# Designing a nanobody against a Streptomyces YlxR family protein

The target is a YlxR family protein from Streptomyces, possibly just one domain of it. All structures and outcomes here come from computation, not measurement.

Target sequence: MSGRTRVQACPERTCIGCRQRSARDDLLRAVVIEGRCVPDPRGTLPGRGAYVHPVPACYELAVRRRAFPRAYRTQGPLDTGELARLIGRAEAQETHQT

Starting nanobody: QVQLVESGGGLVQAGGSLRLSCAASGRTSGVKNTGWFRQAPGKEREFVAVVNLLLDTTDYAHSVKGRFTISRDNAKNTVYLQMNSLKPEDTAVYYCAVSHGLRSDGPWDYWGQGTQVTVSS

The two are predicted to dock like this:
Amino acid sequence: MSGRTRVQACPERTCIGCRQRSARDDLLRAVVIEGRCVPDPRGTLPGRGAYVHPVPACYELAVRRRAFPRAYRTQGPLDTGELARLIGRAEAQETHQT
Amino acid sequence: QVQLVESGGGLVQAGGSLRLSCAASGRTSGVKNTGWFRQAPGKEREFVAVVNLLLDTTDYAHSVKGRFTISRDNAKNTVYLQMNSLKPEDTAVYYCAVSHGLRSDGPWDYWGQGTQVTVSS
């Protein structure tokens, strides 16, 4: 059922970094798999999602505020390195594309 | 306000290769995703591949993994689909689509007109 062209109300989610509501289409979803915070751009991975703006400022706020463990309701250590690298690539793309 | 033109389709024997192009023009600033879809006669359009141009991520339908590769040339505003090891079941009209959203699962804002790929045995 992928690829359909239909008008869809865009739901909002709260960025766990800056705590502002934004359109889901502007936020990066990530889920926890075996202690790793895995980016999920297609929204296909199961589990509880956390949403963050794909910019370093929001990522750093989320880390500093311990927002990832809270969002996932988990107590163990979380590896957010993959998410950080992906956000870094997104920032580099914005800089070169503008 | 984005126009998409697919090219590169044609007739090819099974096992062969084709490279499709999706050239974008117009207000392409802010396009974050380009996807490829296909539709065979009598079937629903199905997802083939997507590239997220901001996050630099890709994904593929299970049926094409290992055989198809999506890539881009940002300077030309063009996304490619390299199709190798083609099978008769790959026969379809192939469409590209773009999205301004960060998510790679749509919705899709603009679509091309399609290019026919026919794989004969």
């Amino acid at each position: 059922m992928s690829g359909r062209t239909r008008v869809q109300a865009c739901p909002e989610r709260t960025c766990i970094g800056c705590r502002q509501r934004s359109a889901r289409d502007d936020l990066l979803r990530a889920v926890v798999i075996e202690g790793r915070c895995v980016p999920d751009p297609r929204g296909t991975l199961p589990g509880r999602g956390a949403y963050v703006h794909p910019v370093p400022a929001c990522y750093e706020l989320a880390v500093r505020r311990r927002a990832f463990p809270r969002a996932y309701r988990t107590q163990g250590p979380l590896d957010t390195g993959e998410l950080a690298r992906l956000i870094g690539r997104a920032e580099a793309q914005e800089t070169h594309q503008t | 306000q984005v126009q998409l033109v697919e090219s590169g389709g044609g007739l090819v024997q099974a096992g062969g290769s084709l490279r499709l192009s999706c050239a974008a023009s117009g207000r392409t600033s802010g396009v974050k995703n380009t996807g490829w879809f296909r539709q065979a006669p009598g079937k629903e359009r199905e997802f083939v591949a997507v590239v997220n141009l901001l996050l630099d991520t890709t994904d593929y339908a299970h049926s094409v993994k290992g055989r198809f590769t999506i890539s881009r040339d940002n300077a030309k505003n063009t996304v490619y689909l390299q199709m190798n090891s083609l099978k008769p079941e790959d026969t379809a009209v192939y469409y590209c689509a773009v999205s301004h959203g960060l998510r790679s699962d749509g919705p899709w804002d603009y679509w091309g007109q399609g290019t026919q790929v026919t794989v004969s045995s």

Numbering runs sequentially along each chain, and all mutations are in the nanobody.

In CDR3, the L102 backbone hydrogen-bonds to target D25, while the residue nestles against target D26, L27, L28 and P54. S104 makes a backbone hydrogen bond with target P41. In CDR2, L54 rests on the target's helical A90 and E94, L55 lies against target P41 and L86, and D59 forms a salt bridge with target R42. Framework residues reach the target's N-terminus. This is our first working design.

## Trial 1: L53->R/P107->R

Against the working design, L53->R/P107->R is probably a far weaker binder. Originally, L53 only grazes target Q93, and P107 grazes target R6 and D25. The variant has no reliable pose. Extra positive charge may suit this arginine-rich target poorly.

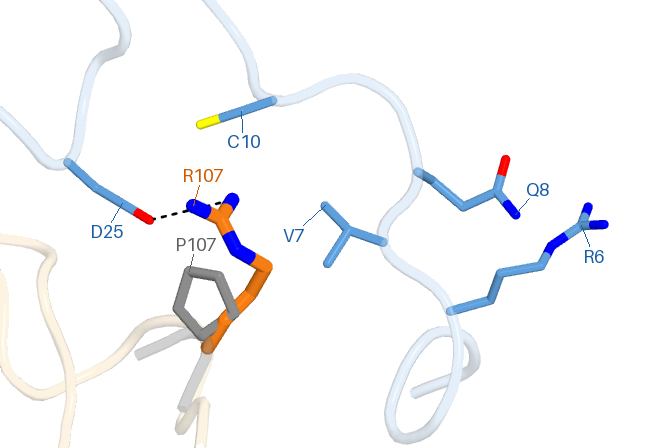
P107->R with target R6, V7, Q8, C10 and D25, showing the old side chain in gray, the new in orange and target residues in blue. In every panel, a dashed line is a polar contact in that particular model; the text goes by what most predictions agree on, which may be fewer bonds.

## Trial 2: L102->I/S104->D

With L102->I/S104->D, predicted binding falls sharply. Both original residues pair their backbones with the target, at D25 and P41, and no dependable placement remains. Isoleucine branches closer to the backbone than leucine and might fit poorly, but aspartate could equally be responsible.

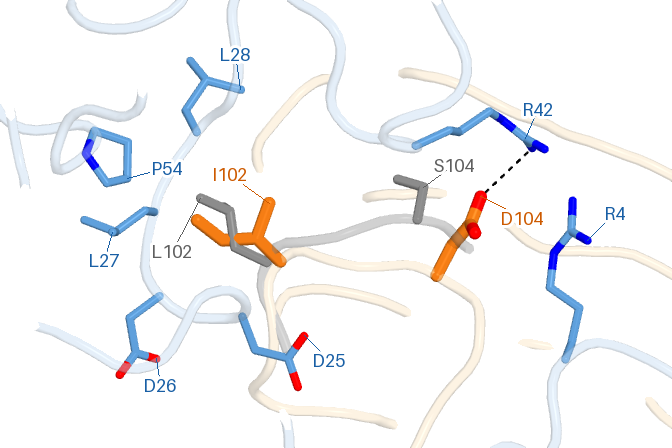
L102->I/S104->D with target R4, D25, D26, L27, L28, R42 and P54.

## Trial 3: L54->Q/S104->Y

L54->Q/S104->Y is predicted to bind much worse. Glutamine puts a polar group where leucine covers target A90, and tyrosine adds a large ring where serine meets target P41 and R42. Either could disturb the fit, but the pose is too uncertain to tell.

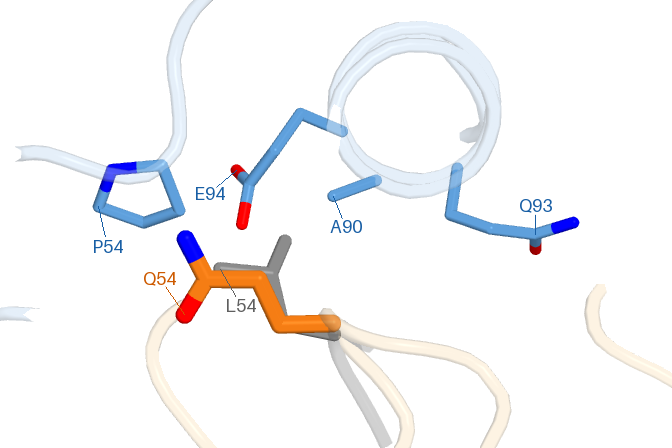
L54->Q with target P54, A90, Q93 and E94.

## Trial 4: D59->N/R103->T

The D59->N/R103->T variant is probably far weaker and has no trustworthy pose. Threonine removes a positive charge beside target R24, which looks helpful, but asparagine gives up the charge that pairs with target R42. That salt bridge may matter more than the repulsion.

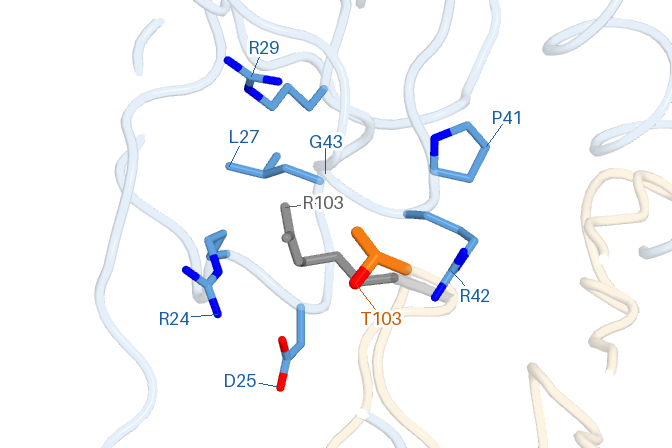
R103->T, laid onto the earlier design's pose, with target R24, D25, L27, R29, P41, R42 and G43.

## Trial 5: D56->S/S104->D

For D56->S/S104->D, expected binding drops steeply. D56 only brushes target R89 and Q93, whereas S104 sits directly against target P41 and R42. Again no convincing pose emerges. Aspartate at 104, shared with trial 2, is the natural suspect, although it never appears alone.

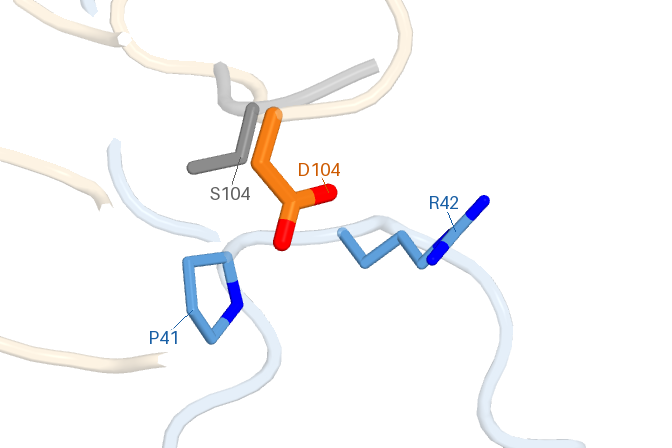
S104->D with target P41 and R42.

## Trial 6: D59->Q/S104->E

D59->Q/S104->E binds worse in the prediction. E104 keeps serine's backbone bond to target P41 and its packing. Q59 still touches target R42, but the salt bridge disappears, as does framework F47's contact with that arginine. Glutamate forms no replacement bridge: opposite charges need suitable geometry as well as proximity.

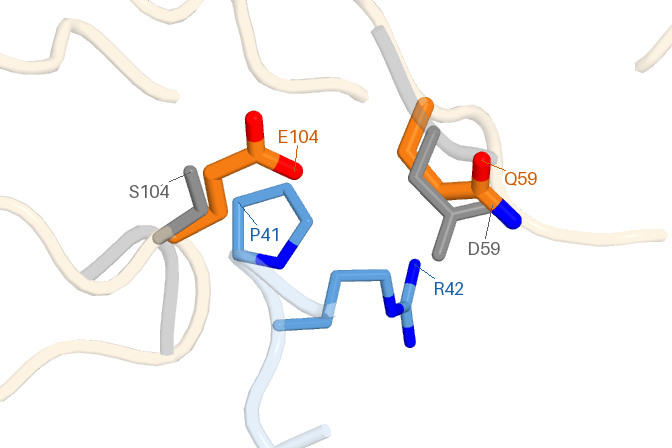
D59->Q/S104->E with target P41 and R42.

## Trial 7: S104->M/P107->W

S104->M/P107->W is likely a much weaker binder. The serine against target P41 and R42 and the proline skimming target R6 and D25 both become bulkier, and the variant cannot be placed reliably. Losing proline's backbone constraint, here and in trial 1, may reshape CDR3.

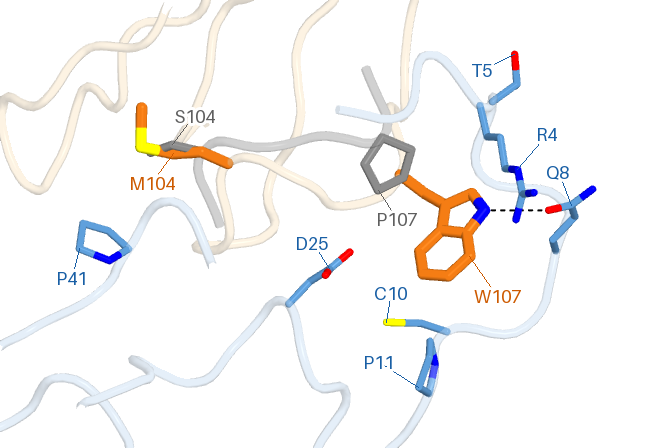
S104->M/P107->W with target R4, T5, Q8, C10, P11, D25 and P41.

## Trial 8: T57->Y/G101->S

With T57->Y/G101->S, predicted binding rises. T57 scarcely reaches target P41 and L86, whereas Y57 packs against P41 and R42; aromatic rings suit both proline and arginine. S101 turns glycine's glancing contact with target D25 into packing and a hydrogen bond.

Framework F37 loses its contact with target G3, and W111 its hydrogen bond to target T5. The gains apparently outweigh these losses, though we cannot divide the credit. Both mutations enter the working design.

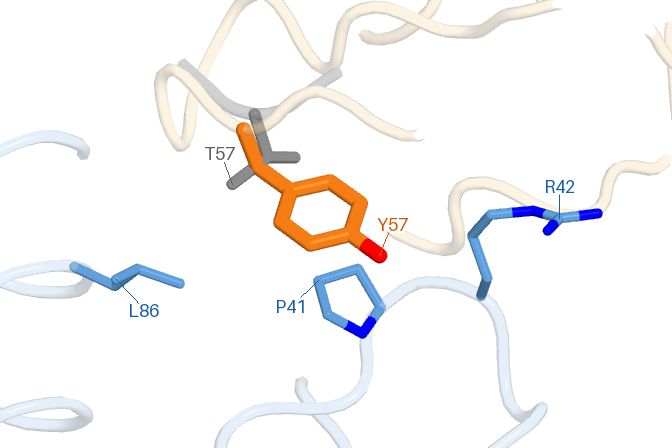
T57->Y with target P41, R42 and L86.

## Trial 9: D59->K/S104->E

D59->K/S104->E is expected to bind far worse than the updated working design. Lysine replaces the salt bridge to target R42 with a like charge. Glutamate at 104 allowed a pose in trial 6, but none is dependable here, which suggests the charge reversal is costly.

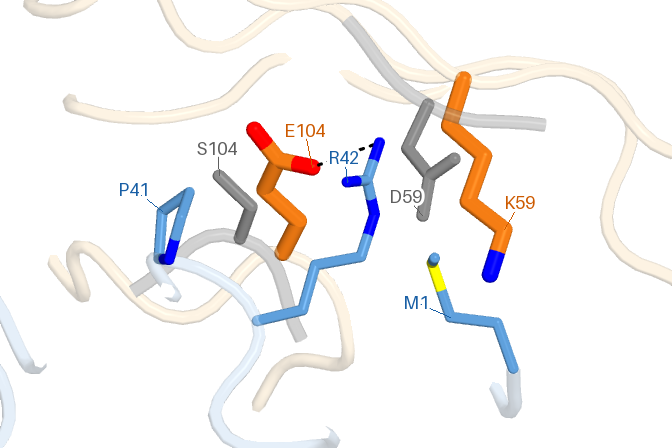
D59->K/S104->E with target M1, P41 and R42.

## Trial 10: L55->Y/S99->R

The L55->Y/S99->R variant probably binds far more weakly. In the working design, L55 lies against target L28, P41 and L86 and makes a backbone hydrogen bond to R89, while S99 has no lasting contact. The variant's placement is unresolved. Tyrosine might crowd the site, or arginine might disturb CDR3.

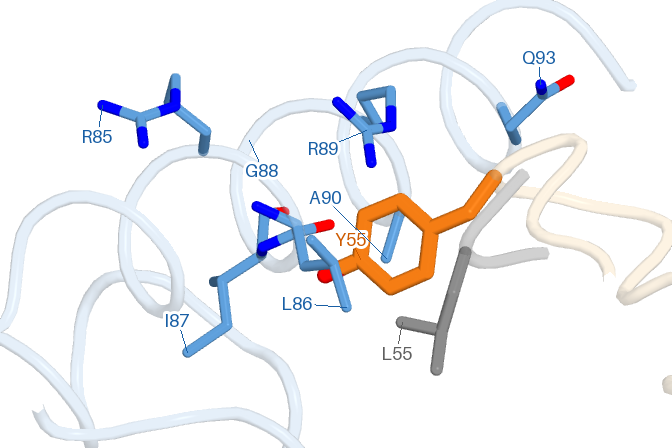
L55->Y, laid onto the earlier design's pose, with target R85, L86, I87, G88, R89, A90 and Q93.

## Trial 11: N52->D/L53->T

For N52->D/L53->T, modelled binding declines sharply, with no credible pose. N52 and L53 only graze target P41 and Q93, respectively, so direct contacts do not explain the result. They may instead support the shape of CDR2.

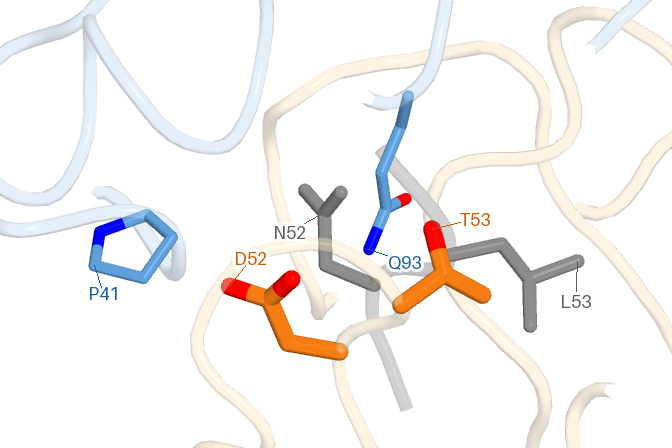
N52->D/L53->T with target P41 and Q93.

## Trial 12: L54->N/L55->F

L54->N/L55->F is predicted to bind much worse. F55 keeps leucine's contacts and adds target P54 and A90. However, N54 merely skims the helix where leucine packed against target A90 and E94, and the nanobody's L102 loses target L27 and L28. A gain at one position can evidently come with losses nearby.

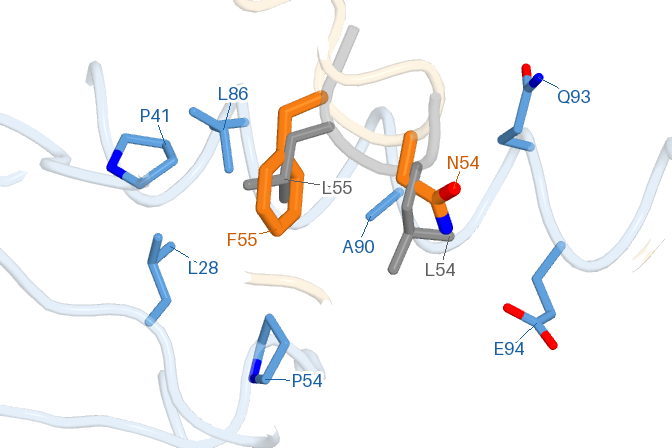
L54->N/L55->F with target L28, P41, P54, L86, A90, Q93 and E94.

## Trial 13: R103->D/S104->M

R103->D/S104->M is probably weaker than the working design. D103 trades packing on target R24 and D25, and the repulsion from R24, for a salt bridge with target R4. M104 preserves serine's contacts.

The pose shifts. F37 gains contact with the target's N-terminus and Y57 with target L86, but F47 and V50 leave target R42, and L55 loses its bond to target R89. These losses may outweigh the better charge pairing.

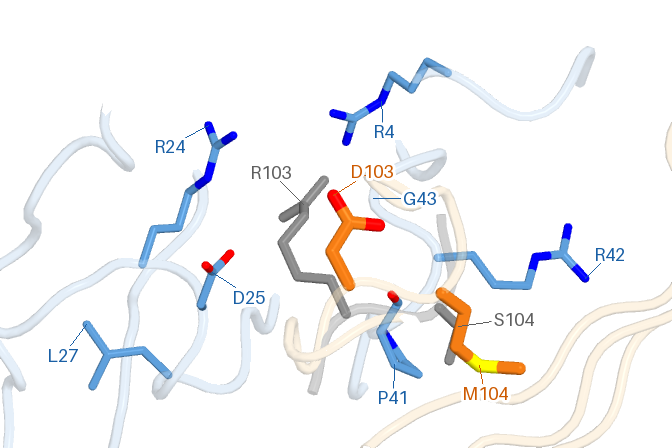
R103->D/S104->M with target R4, R24, D25, L27, P41, R42 and G43.

## Trial 14: D56->W/D105->L

With D56->W/D105->L, predicted binding falls a long way. W56 keeps the contact with target R89 and adds Q93, and L105 still touches target R42. Yet the pose moves, and V50 loses R42. Both mutations remove a negative charge beside a target arginine, which plausibly costs more than the added packing returns.

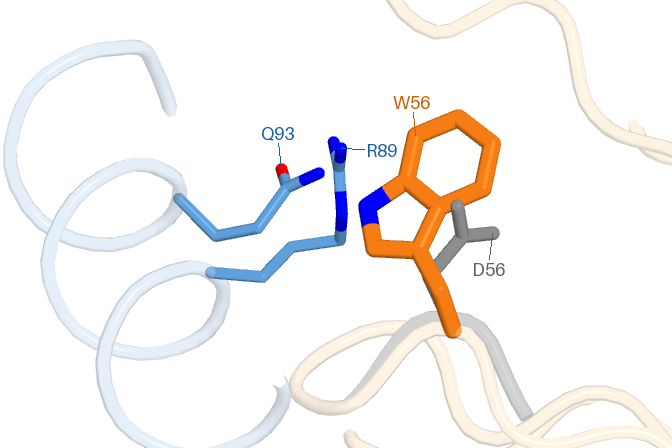
D56->W with target R89 and Q93.

## Trial 15: L54->F/L55->Y

L54->F/L55->Y is predicted to bind about equally well. F54 keeps target A90 and exchanges E94 for P54. Y55 retains leucine's contacts and adds target P54 and A90, so tyrosine can fit, casting suspicion on R99 in trial 10.

As the pose shifts, R103 gains a salt bridge with target D25, but S101 loses its packing there, and L102 loses its D25 backbone bond and its contact with target L27. The changes seem to cancel, and the working design stays.

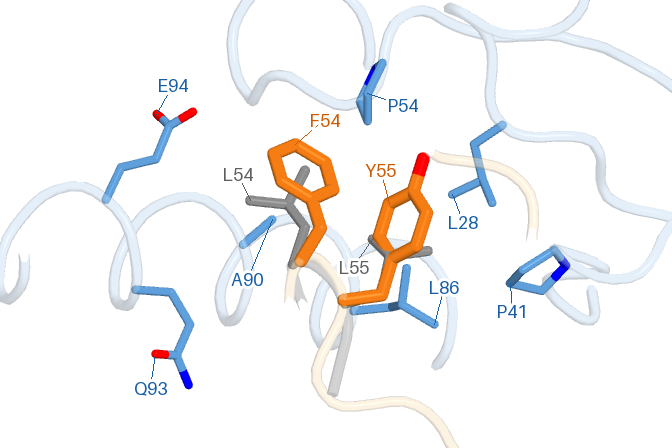
L54->F/L55->Y with target L28, P41, P54, L86, A90, Q93 and E94.

## Trial 16: Y57->W/D109->L

Y57->W/D109->L is probably the stronger binder. The larger ring keeps target P41 and R42 and also reaches hydrophobic L86. D109 only brushes target G3 and R4, and L109 makes no persistent contact. Tryptophan offers the more visible explanation, but leucine could contribute indirectly. Both are kept.

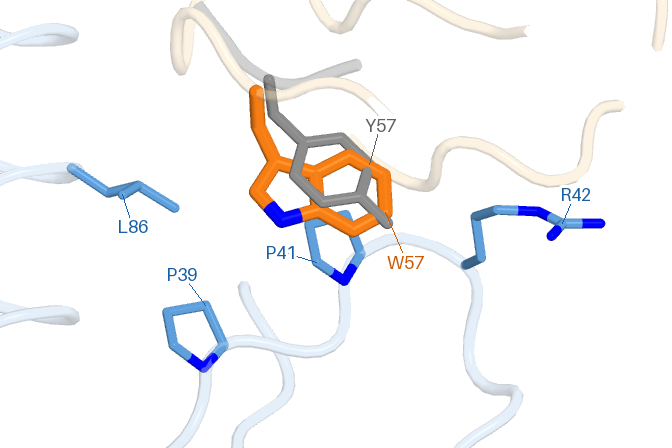
Y57->W with target P39, P41, R42 and L86.

## What this target wants from a binder

The best design carries T57->W/G101->S/D109->L. It is predicted to bind far better than the starting nanobody, with moderate confidence in the interface.

Final sequence: QVQLVESGGGLVQAGGSLRLSCAASGRTSGVKNTGWFRQAPGKEREFVAVVNLLLDWTDYAHSVKGRFTISRDNAKNTVYLQMNSLKPEDTAVYYCAVSHSLRSDGPWLYWGQGTQVTVSS

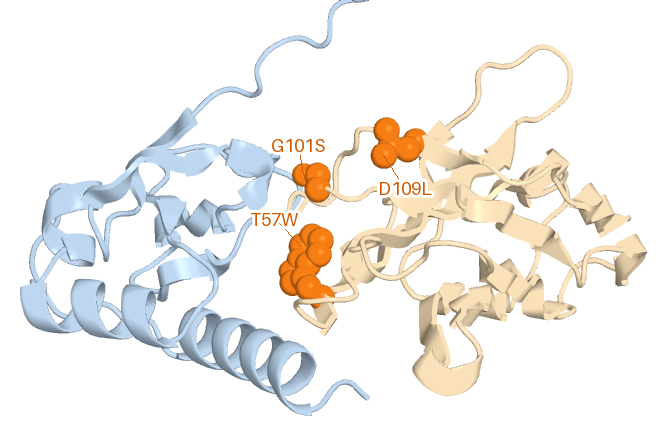
The final complex, with the target pale blue, the nanobody pale orange and side chains that differ from the start as orange spheres.

The predictions favor surrounding target P41 and R42, with a large aromatic at nanobody position 57, aspartate at 59 for the salt bridge, and support from F47, V50 and D105. They also favor hydrophobic residues at 54 and 55 against the target's L86 to A90 helical surface; leucines suffice, and the aromatic pair offers no clear advantage.

In CDR3, they favor serine at 101 to hydrogen-bond with target D25, leucine at 102 against target L27, L28 and P54, and serine at 104 beside target P41. Every variant replacing that last serine fares worse, though always with a second mutation.

The predictions discourage added positive charge, small or polar replacements for L54, and removing the aspartates beside target R42 and R89. Lightly contacting N52, L53 and P107 also look risky to change. Because all mutations come in pairs, these preferences remain inferences.